Mutating a nanobody against a DUF1659 domain-containing protein

A surface made mostly of small and medium-sized nonpolar side chains offers a binder few charges to pair with, so recognition has to come largely from shape. That was the problem posed by this site on a DUF1659 domain-containing protein from Bacillales, where a largely hydrophobic helical face lies beside a strand and a loop. All structures and outcomes here were predicted computationally, and none was tested by experiment.

Target sequence: MNPFVFQSATMTVFYQAGVDEHGEPVVKGTTYRNLVNTVTGAQIQTVAQALVGLTDFAYIESVKTQKDLIGV

Starting nanobody (VHH): QVQLQESGGGLVQAGGSLRLSCAASGITHDILLTAWYRQTPGKQRERIAIILGVGITAYVDSVKGRFTISRDDAKNTMYLQMNSLIPEDTAVYYCNLELYEGDRLLEFWGRGTQVTVSS

A model of the two together, with the target as the first chain:
Amino acid sequence: MNPFVFQSATMTVFYQAGVDEHGEPVVKGTTYRNLVNTVTGAQIQTVAQALVGLTDFAYIESVKTQKDLIGV
Amino acid sequence: QVQLQESGGGLVQAGGSLRLSCAASGITHDILLTAWYRQTPGKQRERIAIILGVGITAYVDSVKGRFTISRDDAKNTMYLQMNSLIPEDTAVYYCNLELYEGDRLLEFWGRGTQVTVSS
Repeated sequence: MNPFVFQSATMTVFYQAGVDEHGEPVVKGTTYRNLVNTVTGAQIQTVAQALVGLTDFAYIESVKTQKDLIGV
Repeated sequence: QVQLQESGGGLVQAGGSLRLSCAASGITHDILLTAWYRQTPGKQRERIAIILGVGITAYVDSVKGRFTISRDDAKNTMYLQMNSLIPEDTAVYYCNLELYEGDRLLEFWGRGTQVTVSS
């Protein structure tokens, strides 16, 4: 079994930043880098909702992207 | 037990500056975020600035560019530098801290400090 060795993680926070001229939602994403290996989904959601909550935008979801080295 | 104590509030003329401090004691877990809130009479408390455990900061539009949140980890103290103050900034300002104890999110509040901006 090849162990995963943590390299890096980011989170991308998606939110509705308004509506377009046709009344359709405008969805944007903001990426935050340097997540630690031990971050949990609950922690990501709490932080992401706090960040979006400082705006008039509506929170949608967050995606964690993790890069691992598969060693020898 | 985590305790938060704000200081640095007071009366200031419009255009002036104040620096609020929030001293924390009893912290035994990593901090997820700390925040400043403010409240005017008859309105709900609003979160106006946050600083995450990793150092990322964010602000509501009404204070962006005028207020700066920061912290000194050696002193367990968070700050809010408030510049270019306007009468609409008059409020009680509260320090807030969130952390995890296991899988439980815990939230702590200071008692608040009054900021009054005269025109």

Residues are numbered sequentially along each chain, without an antibody numbering scheme. At the start, binder Leu32 in CDR1, Ile50 and Leu52 in CDR2, and framework residues Arg47 and Val60 covered the target's helical face from Gln43 to Leu54. Binder Ile56 in CDR2 met target Tyr32, while Tyr100 in CDR3 lay against target Ala42 and Gln43 and hydrogen-bonded to Thr46. Every mutation below is in the binder, and each variant was compared with its parent, the best design up to that point.

Variant 1. Adding Leu52Ile + Tyr100Leu was predicted to make binding much weaker. In the parent, binder Leu52 had rested on target Val47, and Tyr100 had offered the helix both a flat ring and a hydroxyl. Leucine has neither, which may have mattered, but the variant could not be placed reliably on the target.

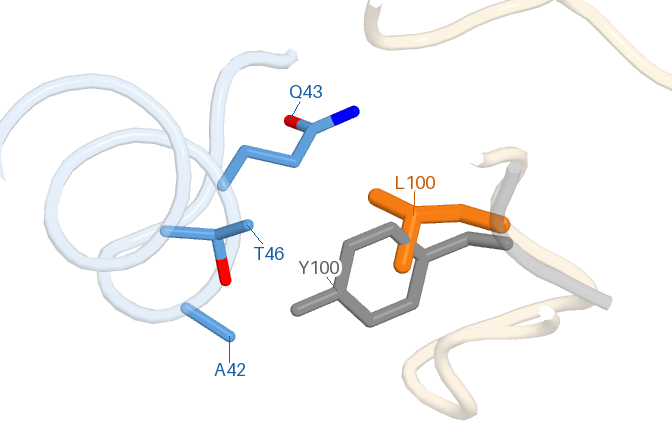
Tyr100Leu beside target Ala42, Gln43 and Thr46, with the old side chain gray, the new one orange and target residues blue. The close-ups each come from a single predicted structure, whose polar contacts are dashed; the text goes by what most predictions agree on, which may be fewer bonds.

Variant 2. Thr34Met + Leu52Ile raised predicted binding, and this variant became the parent. Binder Ile52, which branches closer to the backbone than leucine, kept target Val47 and also reached Leu51, plausibly improving the hydrophobic fit. Position 34 in CDR1 had no consistent target contact before or after, though an indirect contribution remained possible. Since isoleucine was accepted here, Tyr100Leu looked the likelier problem in variant 1.

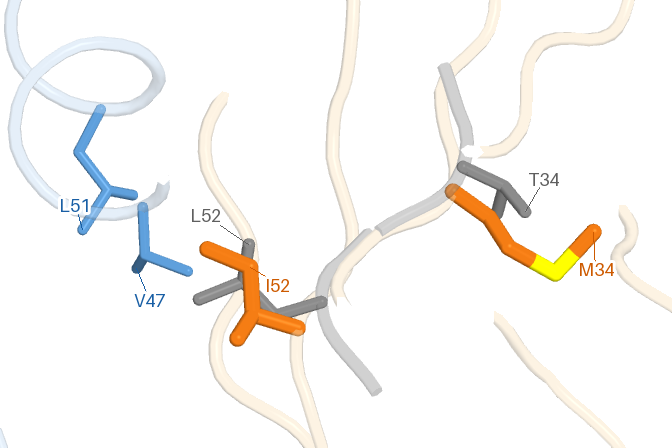
Leu52Ile and Thr34Met, shown with target Val47 and Leu51.

Variant 3. Should the binder carry Ala58Ser + Leu105Gly, its affinity was expected to fall sharply. No dependable complex emerged. Binder Ala58 in CDR2 had grazed target Leu51 and Leu54, where a hydroxyl would find little polar company. Glycine removed the CDR3 side chain that had leaned on target Thr46. Either change could have been costly.

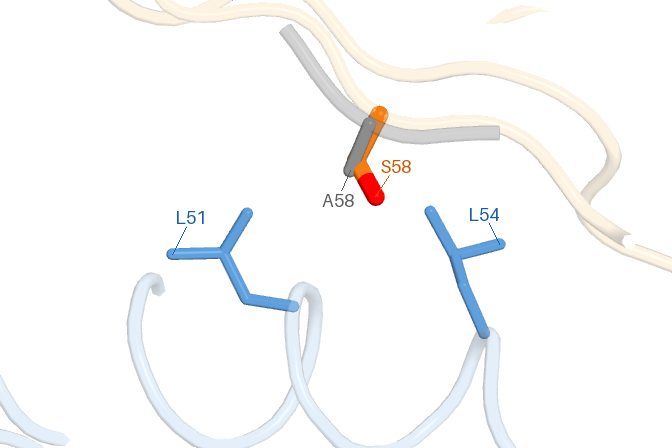
Ala58Ser near target Leu51 and Leu54.

Variant 4. With Ile56Ala + Tyr59Ser + Tyr100Phe, the modelled complex seemed more tightly bound, and all three were carried forward. Binder Phe100 stayed against target Ala42 and Gln43 but gave up hydrogen bonds to Thr46 and the Ala42 backbone. Ala56 kept target Tyr32 while losing Leu51, and CDR2 position 59 still only brushed target Leu54. These losses did not explain the gain, but they suggested that the tyrosine's hydrogen bonds were dispensable.

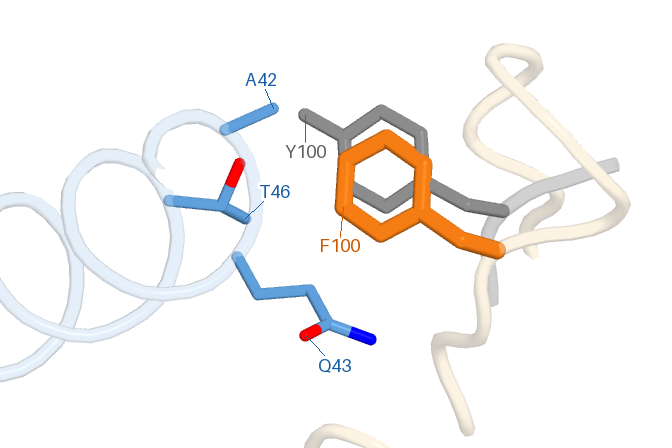
Tyr100Phe with target Ala42, Gln43 and Thr46.

Variant 5. Between Ile52Leu + Gly53Ser + Phe100Tyr and the parent, the advantage in predicted binding went to the parent. Binder Tyr100 regained its hydrogen bond to target Thr46, Leu52 met the same Val47 and Leu51 as isoleucine had, and Ser53 in CDR2 found no stable partner. The contacts left the decline unexplained, although losing glycine may have constrained the loop.

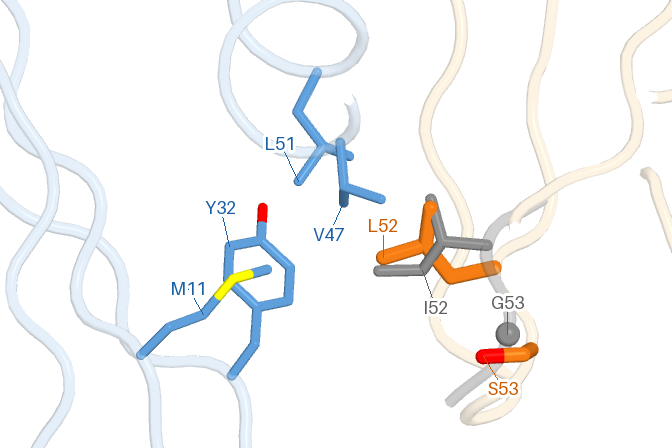
Ile52Leu and Gly53Ser with target Met11, Tyr32, Val47 and Leu51.

Variant 6. Ile50Tyr + Ala56Trp yielded a binder predicted to grip the target far less firmly, with no trustworthy binding position. Binder Ile50 had nestled among target Ala50, Leu51 and Leu54, and Ala56 had sat against Tyr32. Two large rings may have overfilled those spaces.

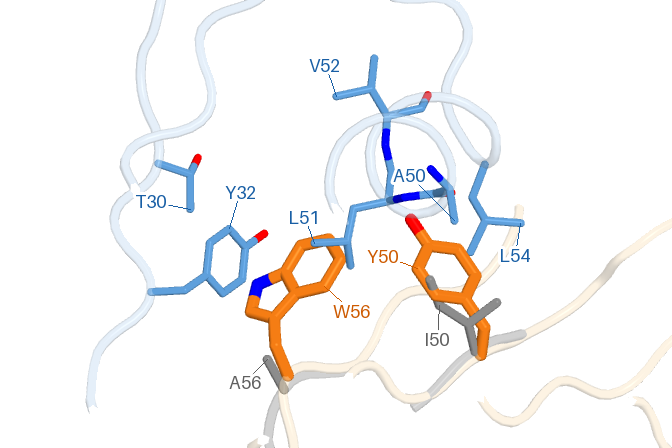
Ala56Trp and Ile50Tyr laid onto the parent's pose, near target Tyr32, Ala50, Leu51 and Leu54.

Variant 7. Adding Leu32Tyr + Ile50Leu + Phe100Trp was expected to weaken binding greatly, and its placement was uncertain. Binder Leu32 had spanned target Gln43, Thr46 and Val47, with Phe100 also touching Gln43, so enlarging both could have crowded that end of the helix. Leucine at binder position 50 kept the volume but changed the shape presented to target Ala50, Leu51 and Leu54.

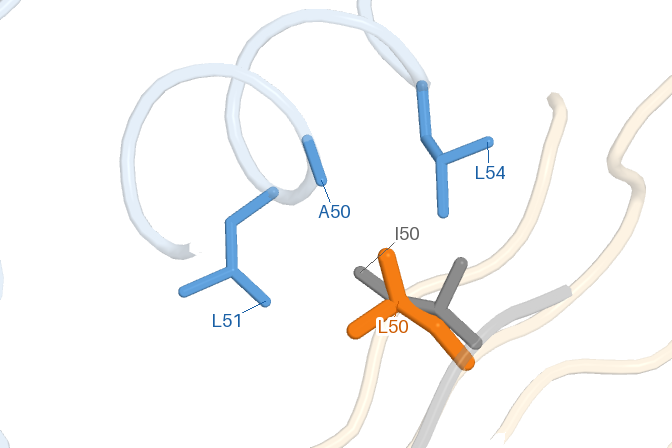
Ile50Leu facing target Ala50, Leu51 and Leu54.

Variant 8. Ile52Pro + Leu105Ile sent predicted binding far below the parent's, leaving no credible complex. Proline shortened the side chain that had reached target Val47 and Leu51, and it may have distorted CDR2 by removing a backbone NH. Isoleucine at binder position 105 moved the branch point of the group that had met target Thr46.

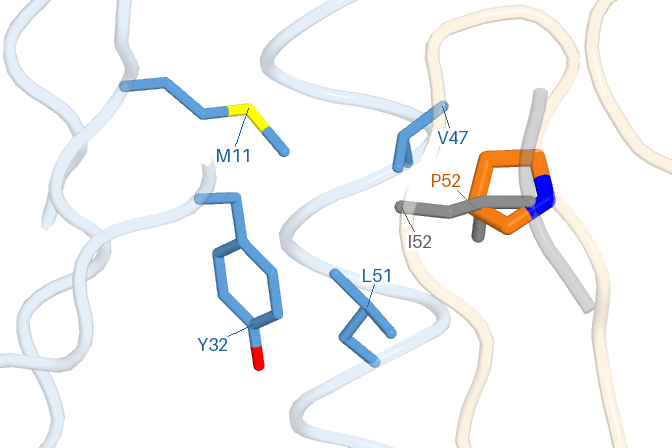
Ile52Pro with target Met11, Tyr32, Val47 and Leu51.

Variant 9. With Leu33Val + Phe100His, computed affinity fell steeply. Binder Val33 in CDR1 settled against target Val47 and Ala50, where leucine had only skimmed Ala50. His100 kept target Ala42 and Gln43 and added a hydrogen bond to Thr46, while binder Leu105 lost its hold on that threonine. That loss, or the cost of taking a polar ring out of water, may have outweighed the new contacts.

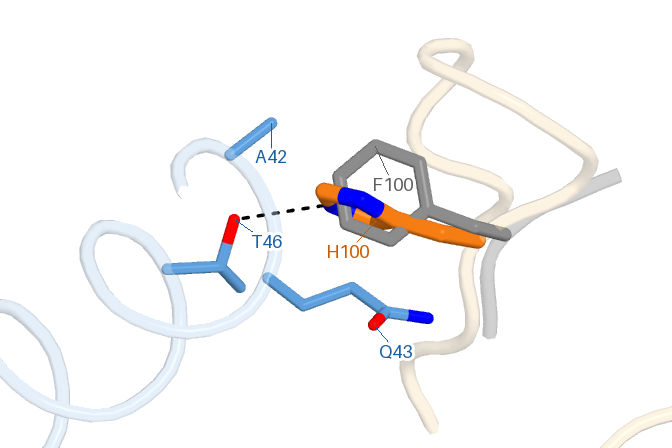
Phe100His beside target Ala42, Gln43 and Thr46.

Variant 10. With Val54Asp + Ser59Tyr, the predicted complex seemed more loosely bound. Binder Val54 in CDR2 had lightly touched target Arg33, Asn34 and Leu35. Aspartate remained marginal to the first two and lost Leu35, so the nearby arginine apparently offered its charge little reward. Binder Tyr59 only grazed target Leu54, as serine had. New contacts from binder Leu33 to target Val47 and binder Arg47 to target Ala50 did not compensate.

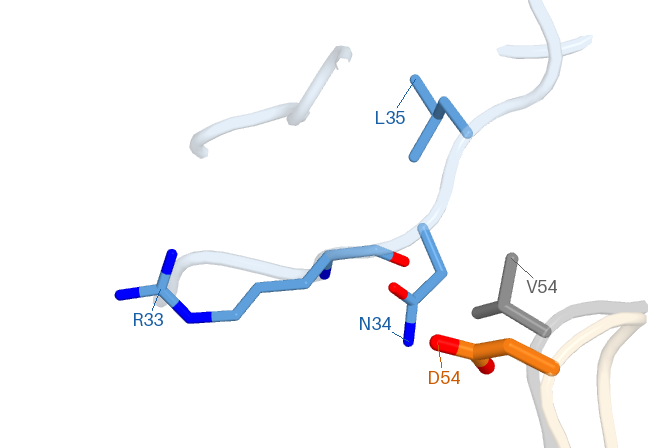
Val54Asp next to target Arg33, Asn34 and Leu35.

Variant 11. Against Ala58His + Leu105Phe, the parent held a large advantage in predicted binding, and the variant's docking was unresolved. Histidine put a polar ring where a methyl group had just reached target Leu51 and Leu54. Phenylalanine replaced the leucine on target Thr46 with a broader, more rigid group. Poor fit was plausible at either place.

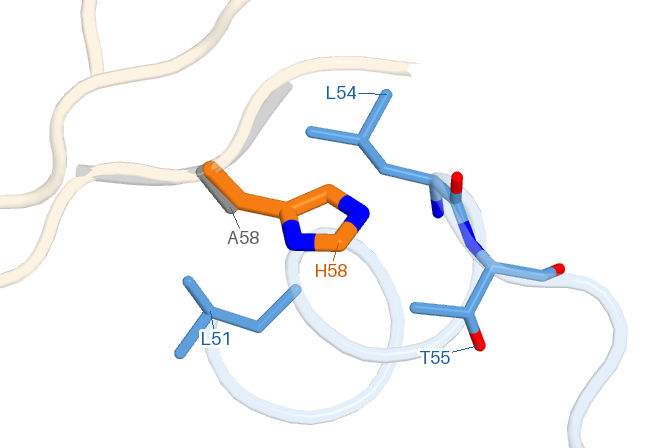
Ala58His laid onto the parent's pose, near target Leu51, Leu54 and Thr55.

Variant 12. Val54Ile + Ala58Gly yielded a binder predicted to grip more firmly, and it became the parent. One carbon larger than valine, binder Ile54 made a solid hydrophobic contact with target Leu35. Gly58 remained in slight contact with target Leu51 and Leu54, while binder Ile52 lost Leu51. The Leu35 contact was an attractive explanation, but glycine could also have helped CDR2 settle.

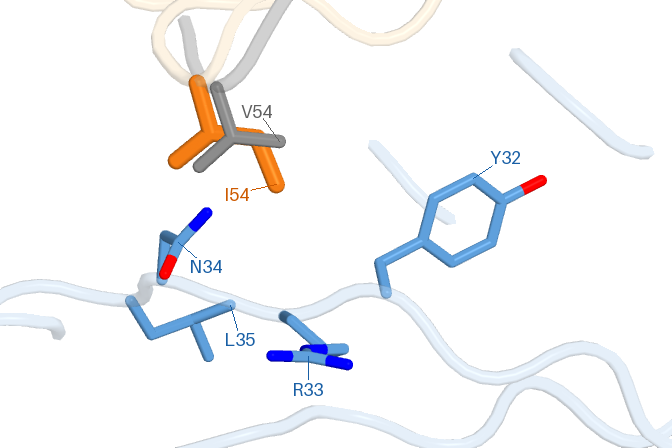
Val54Ile with target Tyr32, Arg33, Asn34 and Leu35.

Variant 13. Adding Ile52Leu + Ala56Thr + Ser59Tyr was predicted to make binding weaker. Binder Leu52 still met target Val47, Thr56 still met Tyr32, and Tyr59 remained at the fringe of Leu54, so the contacts gave no explanation. Returning to leucine at 52 or tyrosine at 59 had each now accompanied a decline twice, though never alone.

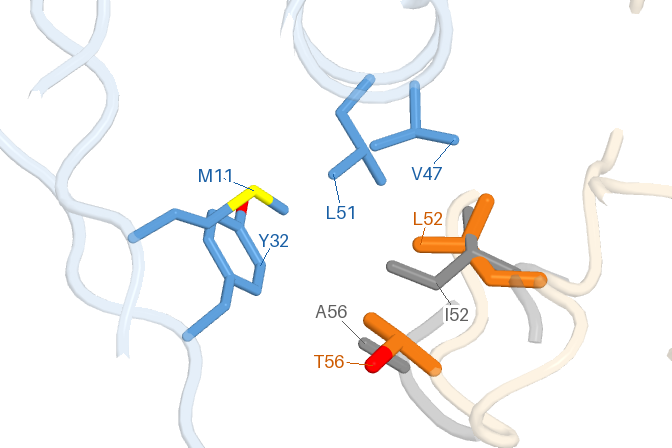
Ile52Leu and Ala56Thr with target Met11, Tyr32, Val47 and Leu51.

Variant 14. Gly58Leu + Ser59Tyr lowered predicted binding drastically, and no reliable arrangement was found. Both binder positions had only skirted target Leu54, with Gly58 also near Leu51. Tyr59 had been compatible with a defined complex before, so suspicion fell on Leu58, which was chemically suited to its neighbours but probably too large.

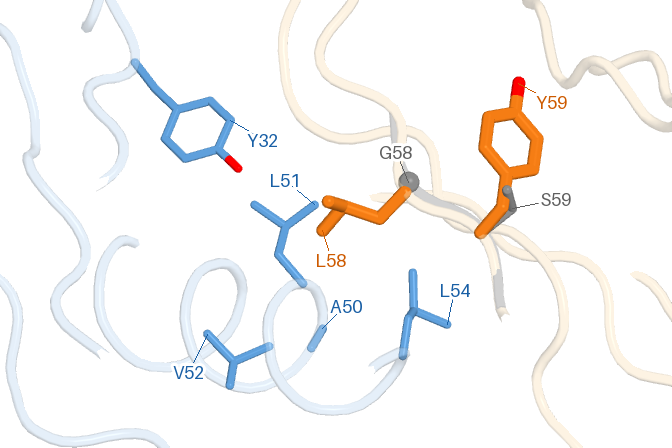
Gly58Leu and Ser59Tyr laid onto the parent's pose, near target Tyr32, Leu51 and Leu54.

Variant 15. Should the binder carry Leu32Ile + Leu33Val + Ile52Phe, its affinity was expected to drop markedly. The model could not position it with confidence. All three original side chains had been at or near target Val47, so reshaping two and enlarging the third may have spoiled their shared fit around it.

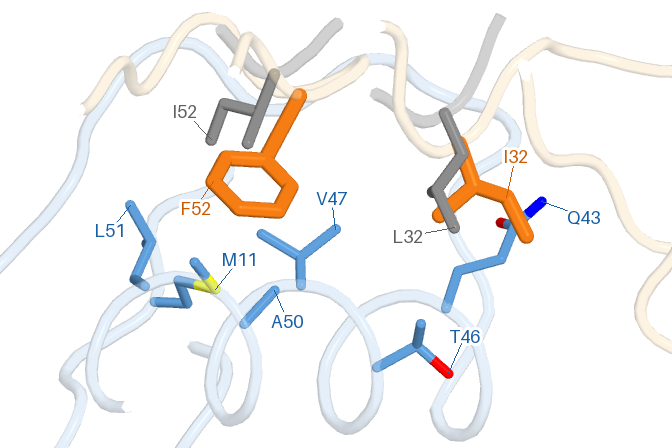
Ile52Phe and Leu32Ile with target residues including Gln43, Thr46, Val47 and Leu51.

Variant 16. With Ile50Phe + Ile52Trp, the modelled complex seemed far more loosely bound, and its geometry was doubtful. The two binder isoleucines had covered target Val47, Ala50, Leu51 and Leu54. The replacements were also hydrophobic, which pointed to size and shape as the trouble.

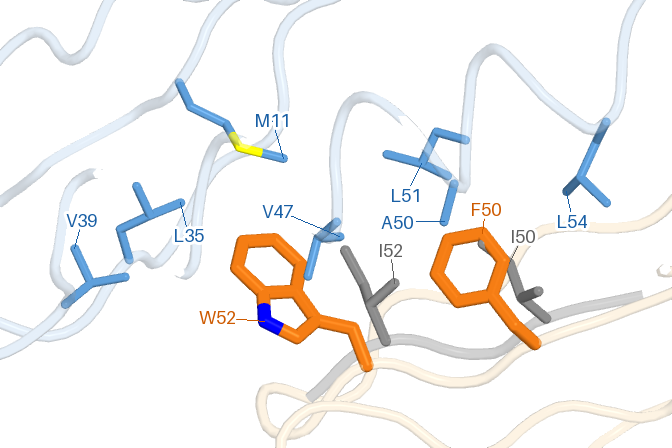
Ile50Phe and Ile52Trp with target residues including Val47, Ala50, Leu51 and Leu54.

Variant 17. Between Leu32Ser + Gly58Trp + Phe100Asn and the parent, predicted binding strongly favored the parent, and the variant had no convincing placement. Serine and asparagine withdrew the nonpolar surface that had covered target Ala42, Gln43, Thr46 and Val47. Tryptophan brought the largest side chain to the apparently narrow gap beside target Leu51 and Leu54.

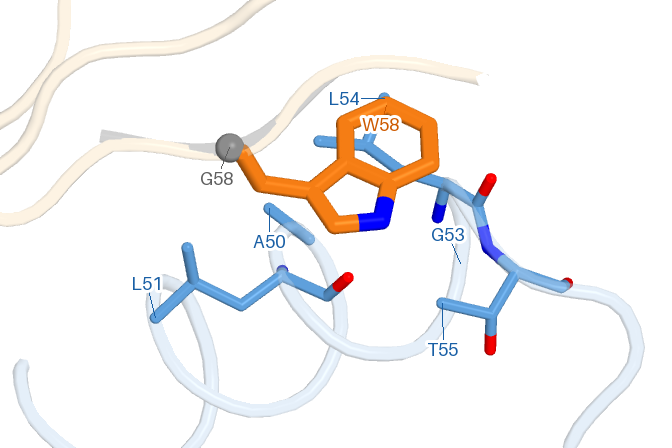
Gly58Trp laid onto the parent's pose, near target Ala50, Leu51 and Leu54.

The best design overall was variant 12, carrying Thr34Met + Leu52Ile + Val54Ile + Ile56Ala + Ala58Gly + Tyr59Ser + Tyr100Phe. Its interface was modelled with confidence, and it was predicted to bind far better than the starting nanobody.

Final sequence: QVQLQESGGGLVQAGGSLRLSCAASGITHDILLMAWYRQTPGKQRERIAIIIGIGATGSVDSVKGRFTISRDDAKNTMYLQMNSLIPEDTAVYYCNLELFEGDRLLEFWGRGTQVTVSS

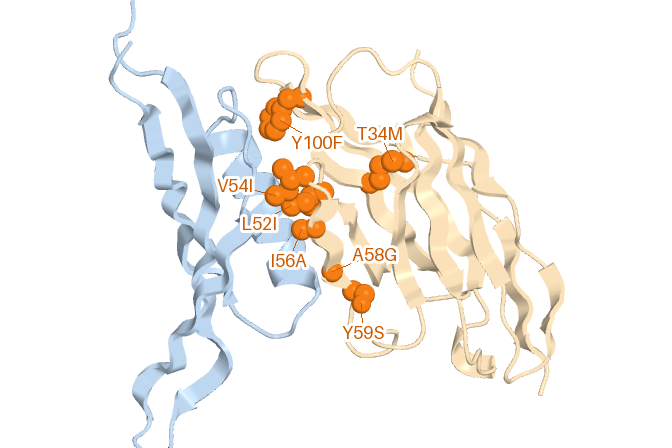
The final complex, with the target pale blue, the binder pale orange and side chains that differ from the start as orange spheres.

For this target, the predictions favored medium-sized aliphatic side chains along the helix: binder Leu32 on target Gln43, Thr46 and Val47, Ile50 on Ala50, Leu51 and Leu54, Ile52 on Val47, and Leu105 on Thr46. Binder framework residues Arg47 and Val60, never varied, flanked target Leu54. At the edges, the preferred binder residues were phenylalanine at 100 against target Ala42 and Gln43, isoleucine at 54 against target Leu35, and alanine at 56 against target Tyr32. Small residues appeared to suit the lightly touching binder positions, glycine at 58 and serine at 59.

The predictions disfavored aromatic rings at binder positions 32, 50 and 52, anything larger than alanine at 58, a negative charge at 54, and trading the nonpolar ring at 100 for a hydrogen bond. Even swaps between leucine and isoleucine at 32, 50 and 105 appeared only in much poorer variants. Because mutations always came in groups, these preferences are inferences, but together they pointed to a closely fitted hydrophobic surface with little room for extra bulk.